Scientist: The target is an Xre family transcriptional regulator from Burkholderiales.

Target sequence: MTASTALAFEARHLPHEGVAERFGRTVRRLRQARGWSQELLAARAELNRTYMGEIERASAMPSLQTAAKLAQALEVPLAELIQRCEPQLG

Starting minibinder: MSEEKKDEIRQVFEALKTAIRMFNEAKDEKERRLAIGLIGWIEEYFYENMKDDDKEGKRLYEEVENAKTDEEYVKKTYIFAKSVKKALLS

Structure prediction before any mutation:
């Protein structure tokens, strides 16, 4: 097992902390740009309000299914949420 | 399968293409690691949704697990996800 292989293995099995932070920040920004409360976004996405707060704060990492529901609720393609996770803010 | 689930699968595959573009365009190791994390998140989605009797998907997933570089991992994951998507939507 090479060091490269070990690092790739760990990346696939580590918590998605960087992803969770970027995704949560993106969701919050899009919600705020629309003037929506967390309650409204959660209702549109069929999510619990507390869980919505955890996603935005990156204290929970959602499934891709949940991410797709959020994209639909925000009226943007899921690919756009993913693209906005880039380190350079647009 | 419901039309809603089919749309979800299509959206997640488009998100995979976006994450791969982010990997290809990454300017430093930090951006590469973020893109790999996003690709891994999406890989998990296709693994979890793969049909139990999808022999080709299982064969391709072994290739994903055996990837030795980031580039190989990304290429194999795309081939795997595309095959699983085709089987799910067929």
């Amino acid at each position: 097992m090479t060091a490269s292989t070990a690092l790739a293995f760990e990346a696939r099995h580590l918590p998605h902390e960087g992803v969770a932070e970027r995704f949560g920040r993106t969701v919050r920004r899009l919600r705020q740009a629309r003037g929506w409360s967390q309650e409204l976004l959660a209702a549109r996405a069929e999510l619990n309000r507390t869980y919505m707060g955890e996603i935005e704060r990156a204290s929970a990492m959602p499934s891709l299914q949940t991410a797709a529901k959020l994209a639909q609720a925000l009226e943007v393609p899921l690919a756009e949420l993913i693209q906005r996770c880039e380190p350079q803010l647009g | 399968m419901s039309e809603e689930k089919k749309d979800e699968i299509r959206q997640v595959f488009e998100a995979l293409k976006t994450a791969i573009r982010m990997f290809n365009e990454a300017k430093d190791e930090k951006e590469r690691r973020l893109a790999i994390g996003l690709i891994g998140w999406i890989e998990e989605y296709f693994y979890e949704n793969m049909k139990d009797d999808d022999k080709e998907g299982k064969r391709l997933y072994e290739e994903v697990e055996n990837a030795k570089t980031d580039e190989e991992y990304v290429k194999k994951t795309y081939i795997f996800a595309k095959s699983v998507k085709k089987a799910l939507l067929s």

All structures and outcomes here are computed predictions, not measurements.

The first step is Leu34His, in the binder's second helix. How does it fare?

Colleague: It ranks far worse than the starting design, which remains the current lead. Leu34 rests against the target's Val19 and Pro87, whereas the histidine variant has no reliably predicted binding arrangement. A polar ring probably suits this nonpolar patch poorly.

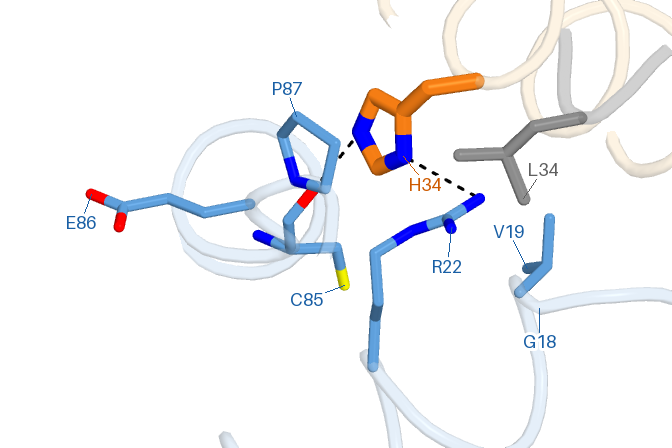
Binder substitution Leu34His, with the old side chain in gray, the new one in orange and target residues, including Val19, Arg22 and Pro87, in blue. Dashes in these pictures mark polar contacts in a single prediction; the text counts only contacts that most of the models share.

Scientist: What about Gly37Met, a turn further along?

Colleague: Predicted affinity decreases. Glycine only grazes the target's His16 and Val19, while methionine presses against Pro15 and Val19 and the binder shifts. The long side chain may gain contact at the expense of the overall fit.

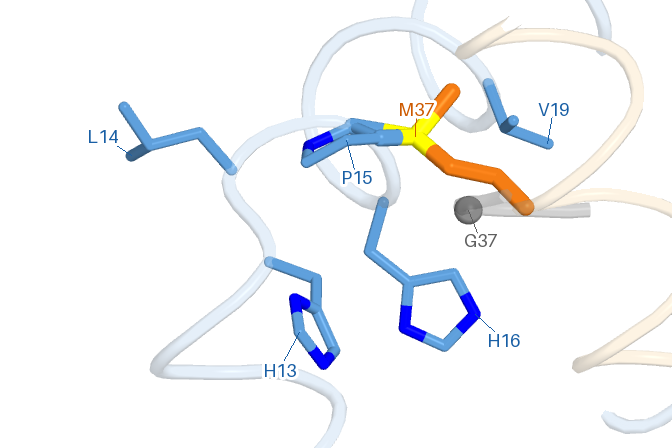
Binder substitution Gly37Met beside target Pro15, His16 and Val19.

Scientist: And Thr18Val, in the first helix?

Colleague: That is superior by the score and becomes the current lead. Both side chains lie against target Gln83, and the binder's Ala15 now also meets target Ile82. Valine replaces threonine's hydroxyl with a methyl group, which plausibly suits these partly nonpolar surroundings without adding much bulk.

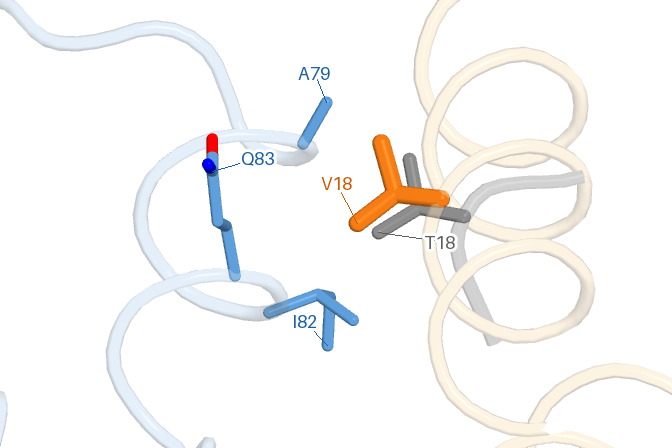
Binder substitution Thr18Val with target Ala79, Ile82 and Gln83.

Scientist: With Val18 kept, what does Trp41Met do in the second helix?

Colleague: Predicted affinity decreases sharply. Tryptophan nestles among the target's Val19, Phe23, Met61, Pro62, Ser63, Leu64, Ala67 and Ile82, and hydrogen-bonds to the Pro62 backbone. With methionine, the binder's placement becomes uncertain, probably because it lacks both the broad ring and its NH donor.

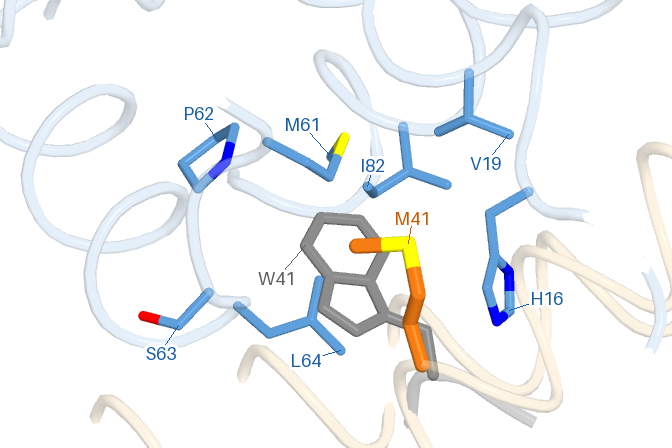
Binder substitution Trp41Met among target Val19, Met61, Pro62 and Leu64.

Scientist: How does Glu14Tyr, in the first helix, compare?

Colleague: It is far inferior by the score. Glutamate just brushes target Ala79, and tyrosine makes fuller contact with it. That added contact does not explain the loss.

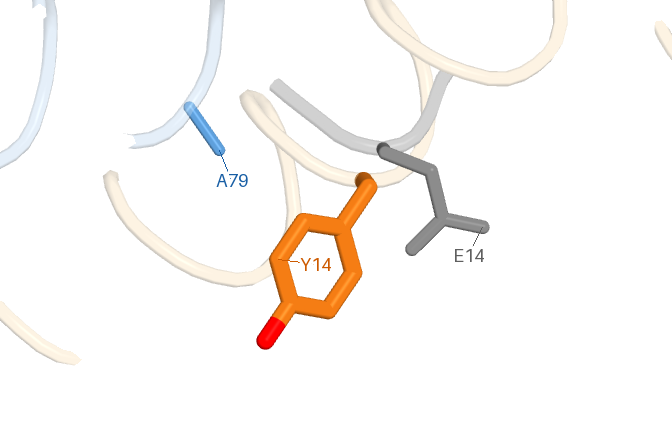
Binder substitution Glu14Tyr next to target Ala79.

Scientist: What happens with Trp41Ile?

Colleague: The design ranks far worse. Tryptophan's extensive contacts give way to a complex that cannot be modelled with confidence. Isoleucine, like methionine, is nonpolar but smaller and has no side-chain donor for target Pro62, so hydrophobicity alone seems insufficient.

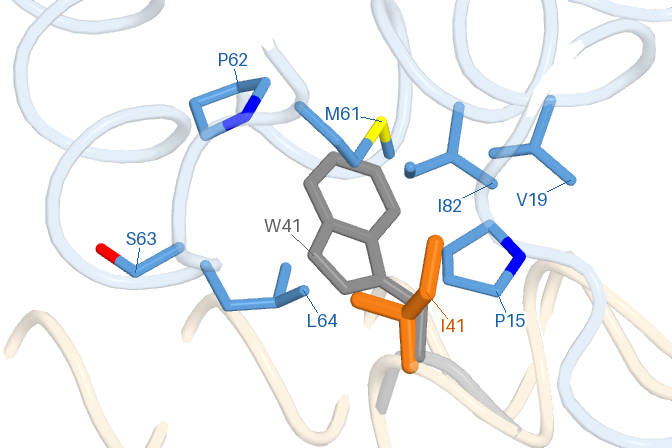
Binder substitution Trp41Ile, overlaid on the earlier design's pose, with target Val19, Pro62 and Leu64.

Scientist: And Leu34Thr together with Trp41Met?

Colleague: There is a large decrease in predicted affinity. In the current lead, Leu34 meets target Val19, Arg22 and Pro87, while Trp41 fills the neighboring site. With both made smaller, no dependable arrangement emerges. Trp41Met is already very costly alone, so threonine's share is unknown.

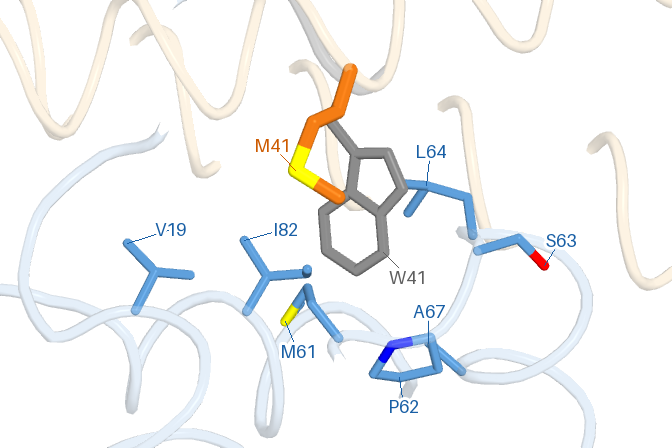
Binder substitution Trp41Met with target Val19, Pro62, Leu64 and Ala67.

Scientist: What does Lys27Thr do, in the loop after the first helix?

Colleague: The ranking is essentially unchanged, and the current lead keeps lysine. Neither side chain makes lasting contact with the target, which fits the neutral result.

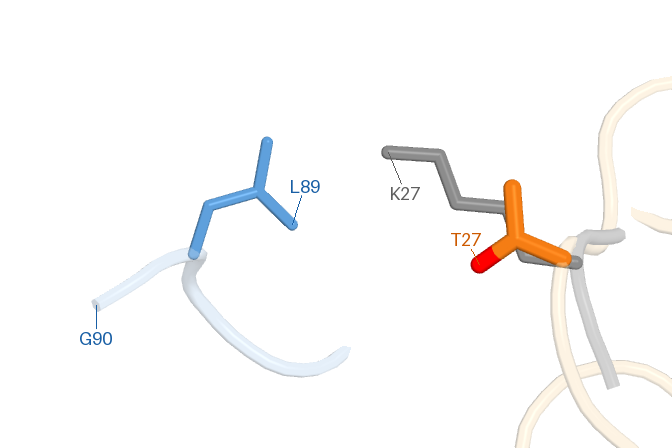
Binder substitution Lys27Thr with target Leu89 and Gly90.

Scientist: How about Gln11Arg in the first helix, paired with Asp28Gln in the loop?

Colleague: This step ranks much worse. Gln11 lightly touches target Pro77 and Leu78; arginine instead skims Gln72 and Leu78, and the binder moves. Binder position 28 has no consistent contact before or after. These faint contacts neither explain the drop nor show which substitution causes it.

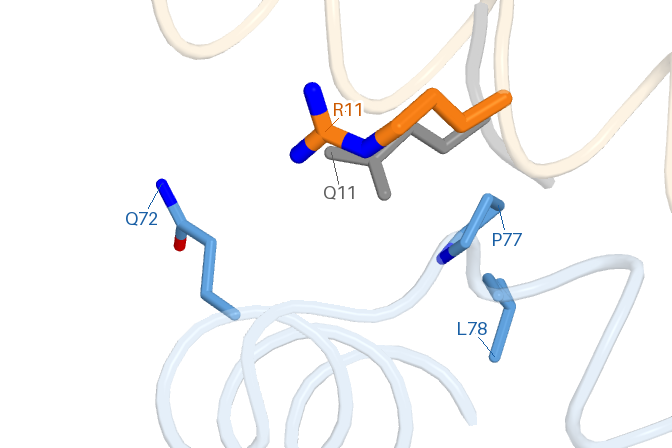
Binder substitution Gln11Arg near target Gln72, Pro77 and Leu78.

Scientist: And Lys5Ser, early in the first helix?

Colleague: Predicted affinity stays about level, and the substitution is not kept. Serine gives up lysine's glancing contact with target Gln65, which apparently contributes little.

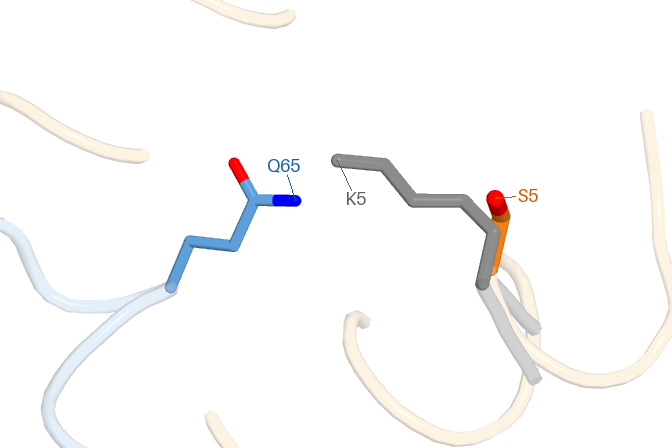
Binder substitution Lys5Ser near target Gln65.

Scientist: What comes of Tyr45Gln, in the second helix?

Colleague: By the score, it is greatly inferior. Tyrosine lies against target Leu64, as do the binder's Val12, Trp41 and Ile42, and the glutamine variant cannot be placed reliably. The ring likely helps bury that leucine in a way a flexible polar amide cannot.

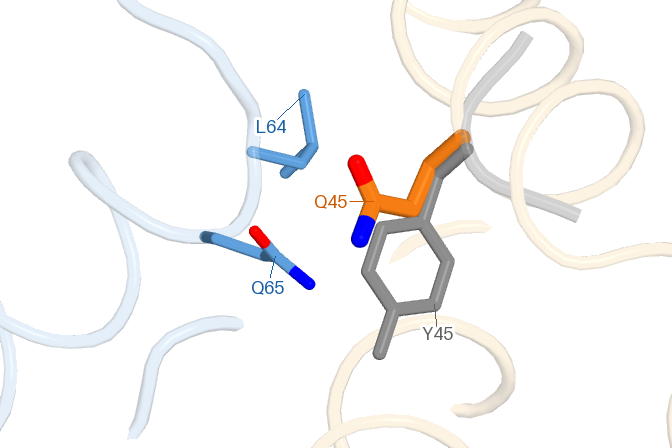
Binder substitution Tyr45Gln beside target Leu64 and Gln65.

Scientist: What about Asp28Met with Leu34Lys?

Colleague: The pair ranks far worse. Asp28 has no stable target contact, Leu34 sits against target Val19, Arg22 and Pro87, and changing both leaves the binding arrangement uncertain. Lysine would bring positive charge to a largely nonpolar patch beside an arginine. That is a plausible cause, though this step does not isolate it.

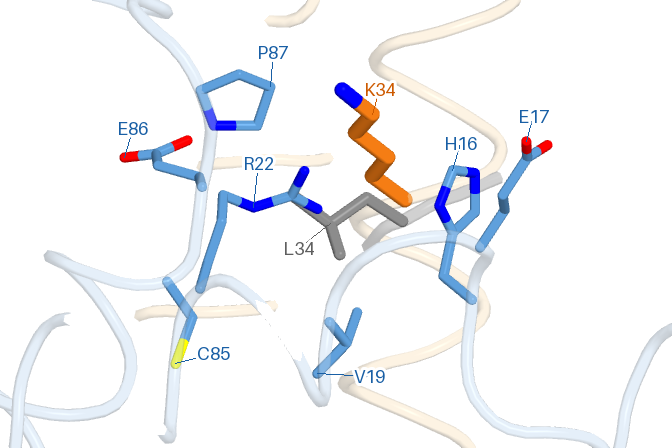
Binder substitution Leu34Lys with target Val19, Arg22 and Pro87.

Scientist: How does Glu31Ala fare, near the start of the second helix?

Colleague: Predicted affinity increases, so Ala31 joins Val18 in the current lead. Glutamate leans on target Pro87, while alanine makes no persistent contact, so packing does not explain the gain. Removing a negative charge from the vicinity of target Glu86 might help, as might alanine's preference for helices.

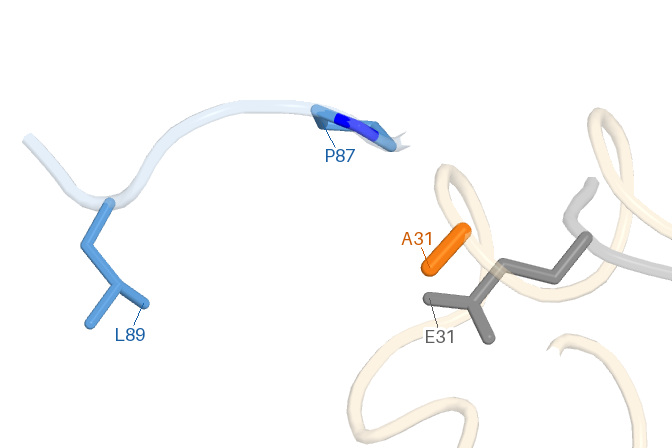
Binder substitution Glu31Ala near target Pro87 and Leu89.

Scientist: And Gly37Asp on that background?

Colleague: It ranks about the same, so glycine stays. Glycine grazes target His16 and Val19, and aspartate only Val19. As the binder shifts, its Leu34 gains contact with target Gly18 and its Tyr73 loses target Arg12. These changes may offset each other. Unlike the longer methionine, aspartate appears tolerated here.

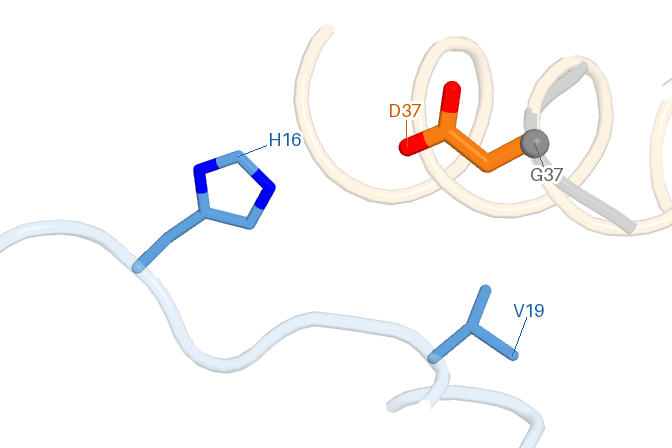
Binder substitution Gly37Asp beside target His16 and Val19.

Scientist: What do Glu25Asn in the first helix and Leu38Phe in the second do together?

Colleague: They make the design superior by the score, and both enter the current lead. Leu38 contacts only target Ile82, whereas phenylalanine also reaches Val19, Arg22 and Cys85. Asn25 brushes target Glu86, where Glu25 has no lasting contact. The binder resettles, with its Val18 gaining target Ala79 and Ile82, and its Trp41 losing Ile82.

The larger ring may fill the space between target helices more fully, and asparagine may ease repulsion, since Glu25 lies near target Glu86 in the starting design. Neither substitution can take the credit alone.

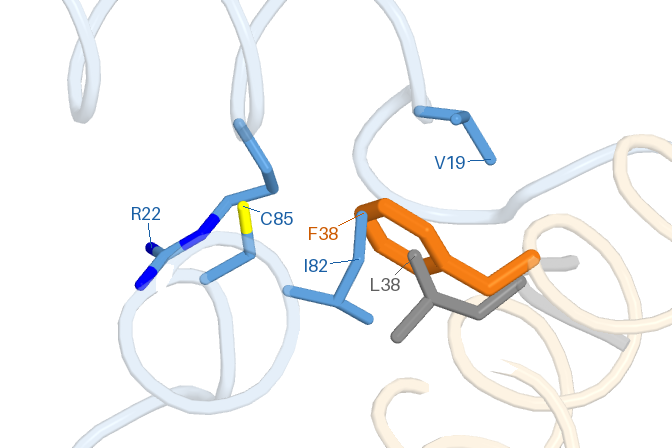
Binder substitution Leu38Phe among target Val19, Arg22, Ile82 and Cys85.

Scientist: From there, what about Gly37Asp with Trp41Met?

Colleague: Predicted affinity decreases steeply. Methionine retains only target Met61 and Leu64 from tryptophan's contacts and loses the Pro62 hydrogen bond. Where Gly37 skims target Phe9 and Val19, aspartate sits against His16 and Val19 and hydrogen-bonds to His16.

The binder also shifts. Its Glu43 forms a salt bridge with target Arg12 and meets His13, its Glu44 reaches target Phe9, and its Val18 loses target Ile82. The new contacts apparently cannot make up for the missing tryptophan.

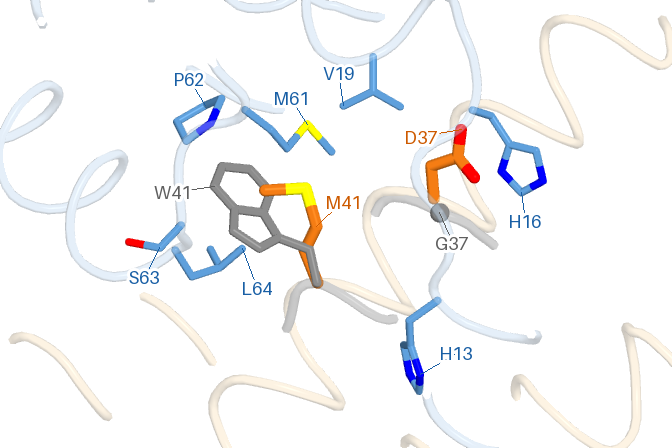
Binder substitutions Trp41Met and Gly37Asp with target His16, Val19, Met61 and Leu64.

Scientist: And Ile20Thr, in the first helix, with Trp41Met?

Colleague: That ranks worse, and neither is kept. Binder position 20 has no regular target contact with either side chain. Methionine again touches just target Met61 and Leu64, without the Pro62 hydrogen bond, which probably accounts for the decline. The contacts do not show why it is milder than in the other Trp41Met steps.

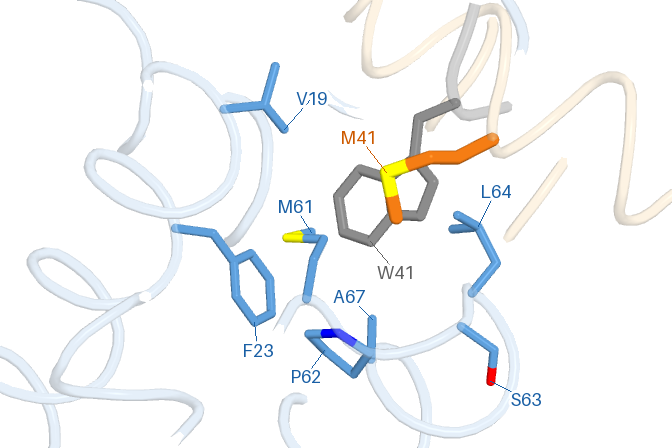
Binder substitution Trp41Met with target Phe23, Met61, Pro62 and Leu64.

Scientist: Which design is best overall?

Colleague: The one carrying Thr18Val, Glu25Asn, Glu31Ala and Leu38Phe. It ranks far better than the start, and its interface is predicted with confidence.

Final sequence: MSEEKKDEIRQVFEALKVAIRMFNNAKDEKARRLAIGFIGWIEEYFYENMKDDDKEGKRLYEEVENAKTDEEYVKKTYIFAKSVKKALLS

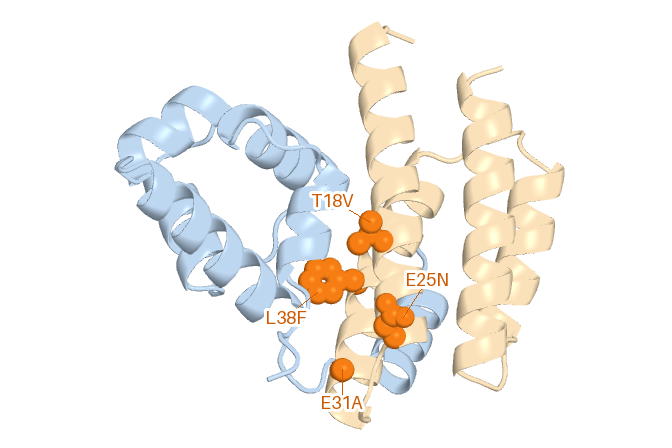
The final complex, with the target in pale blue, the binder in pale orange and side chains that differ from the start as orange spheres.

Scientist: So what does this target want from a binder?

Colleague: The predictions favor a largely nonpolar face on the binder's first two helices, centered on Trp41, whose ring spans the site around target Val19, Phe23 and Leu64 and hydrogen-bonds to the Pro62 backbone. Flanking it, they favor an aromatic Tyr45 over target Leu64 and an aliphatic Leu34 against target Val19, Arg22 and Pro87.

On the binder's first helix, small nonpolar side chains suit the modelled interface: Val12 and Ala15 cover target Leu78, and Val18, preferred to threonine, meets target Ala79, Ile82 and Gln83. The binder's aromatic Phe38 and neutral Asn25 are favored as a pair. Ala31 is favored too, suggesting that less negative charge suits the edge facing target Glu86 and Pro87.

The predictions argue against smaller nonpolar replacements for binder Trp41, polar replacements for Leu34 or Tyr45, methionine at 37 and tyrosine at 14. Binder positions 5 and 27 tolerate the substitutions tried. Extra contacts alone do not ensure higher predicted affinity, especially when they come at the expense of the central tryptophan.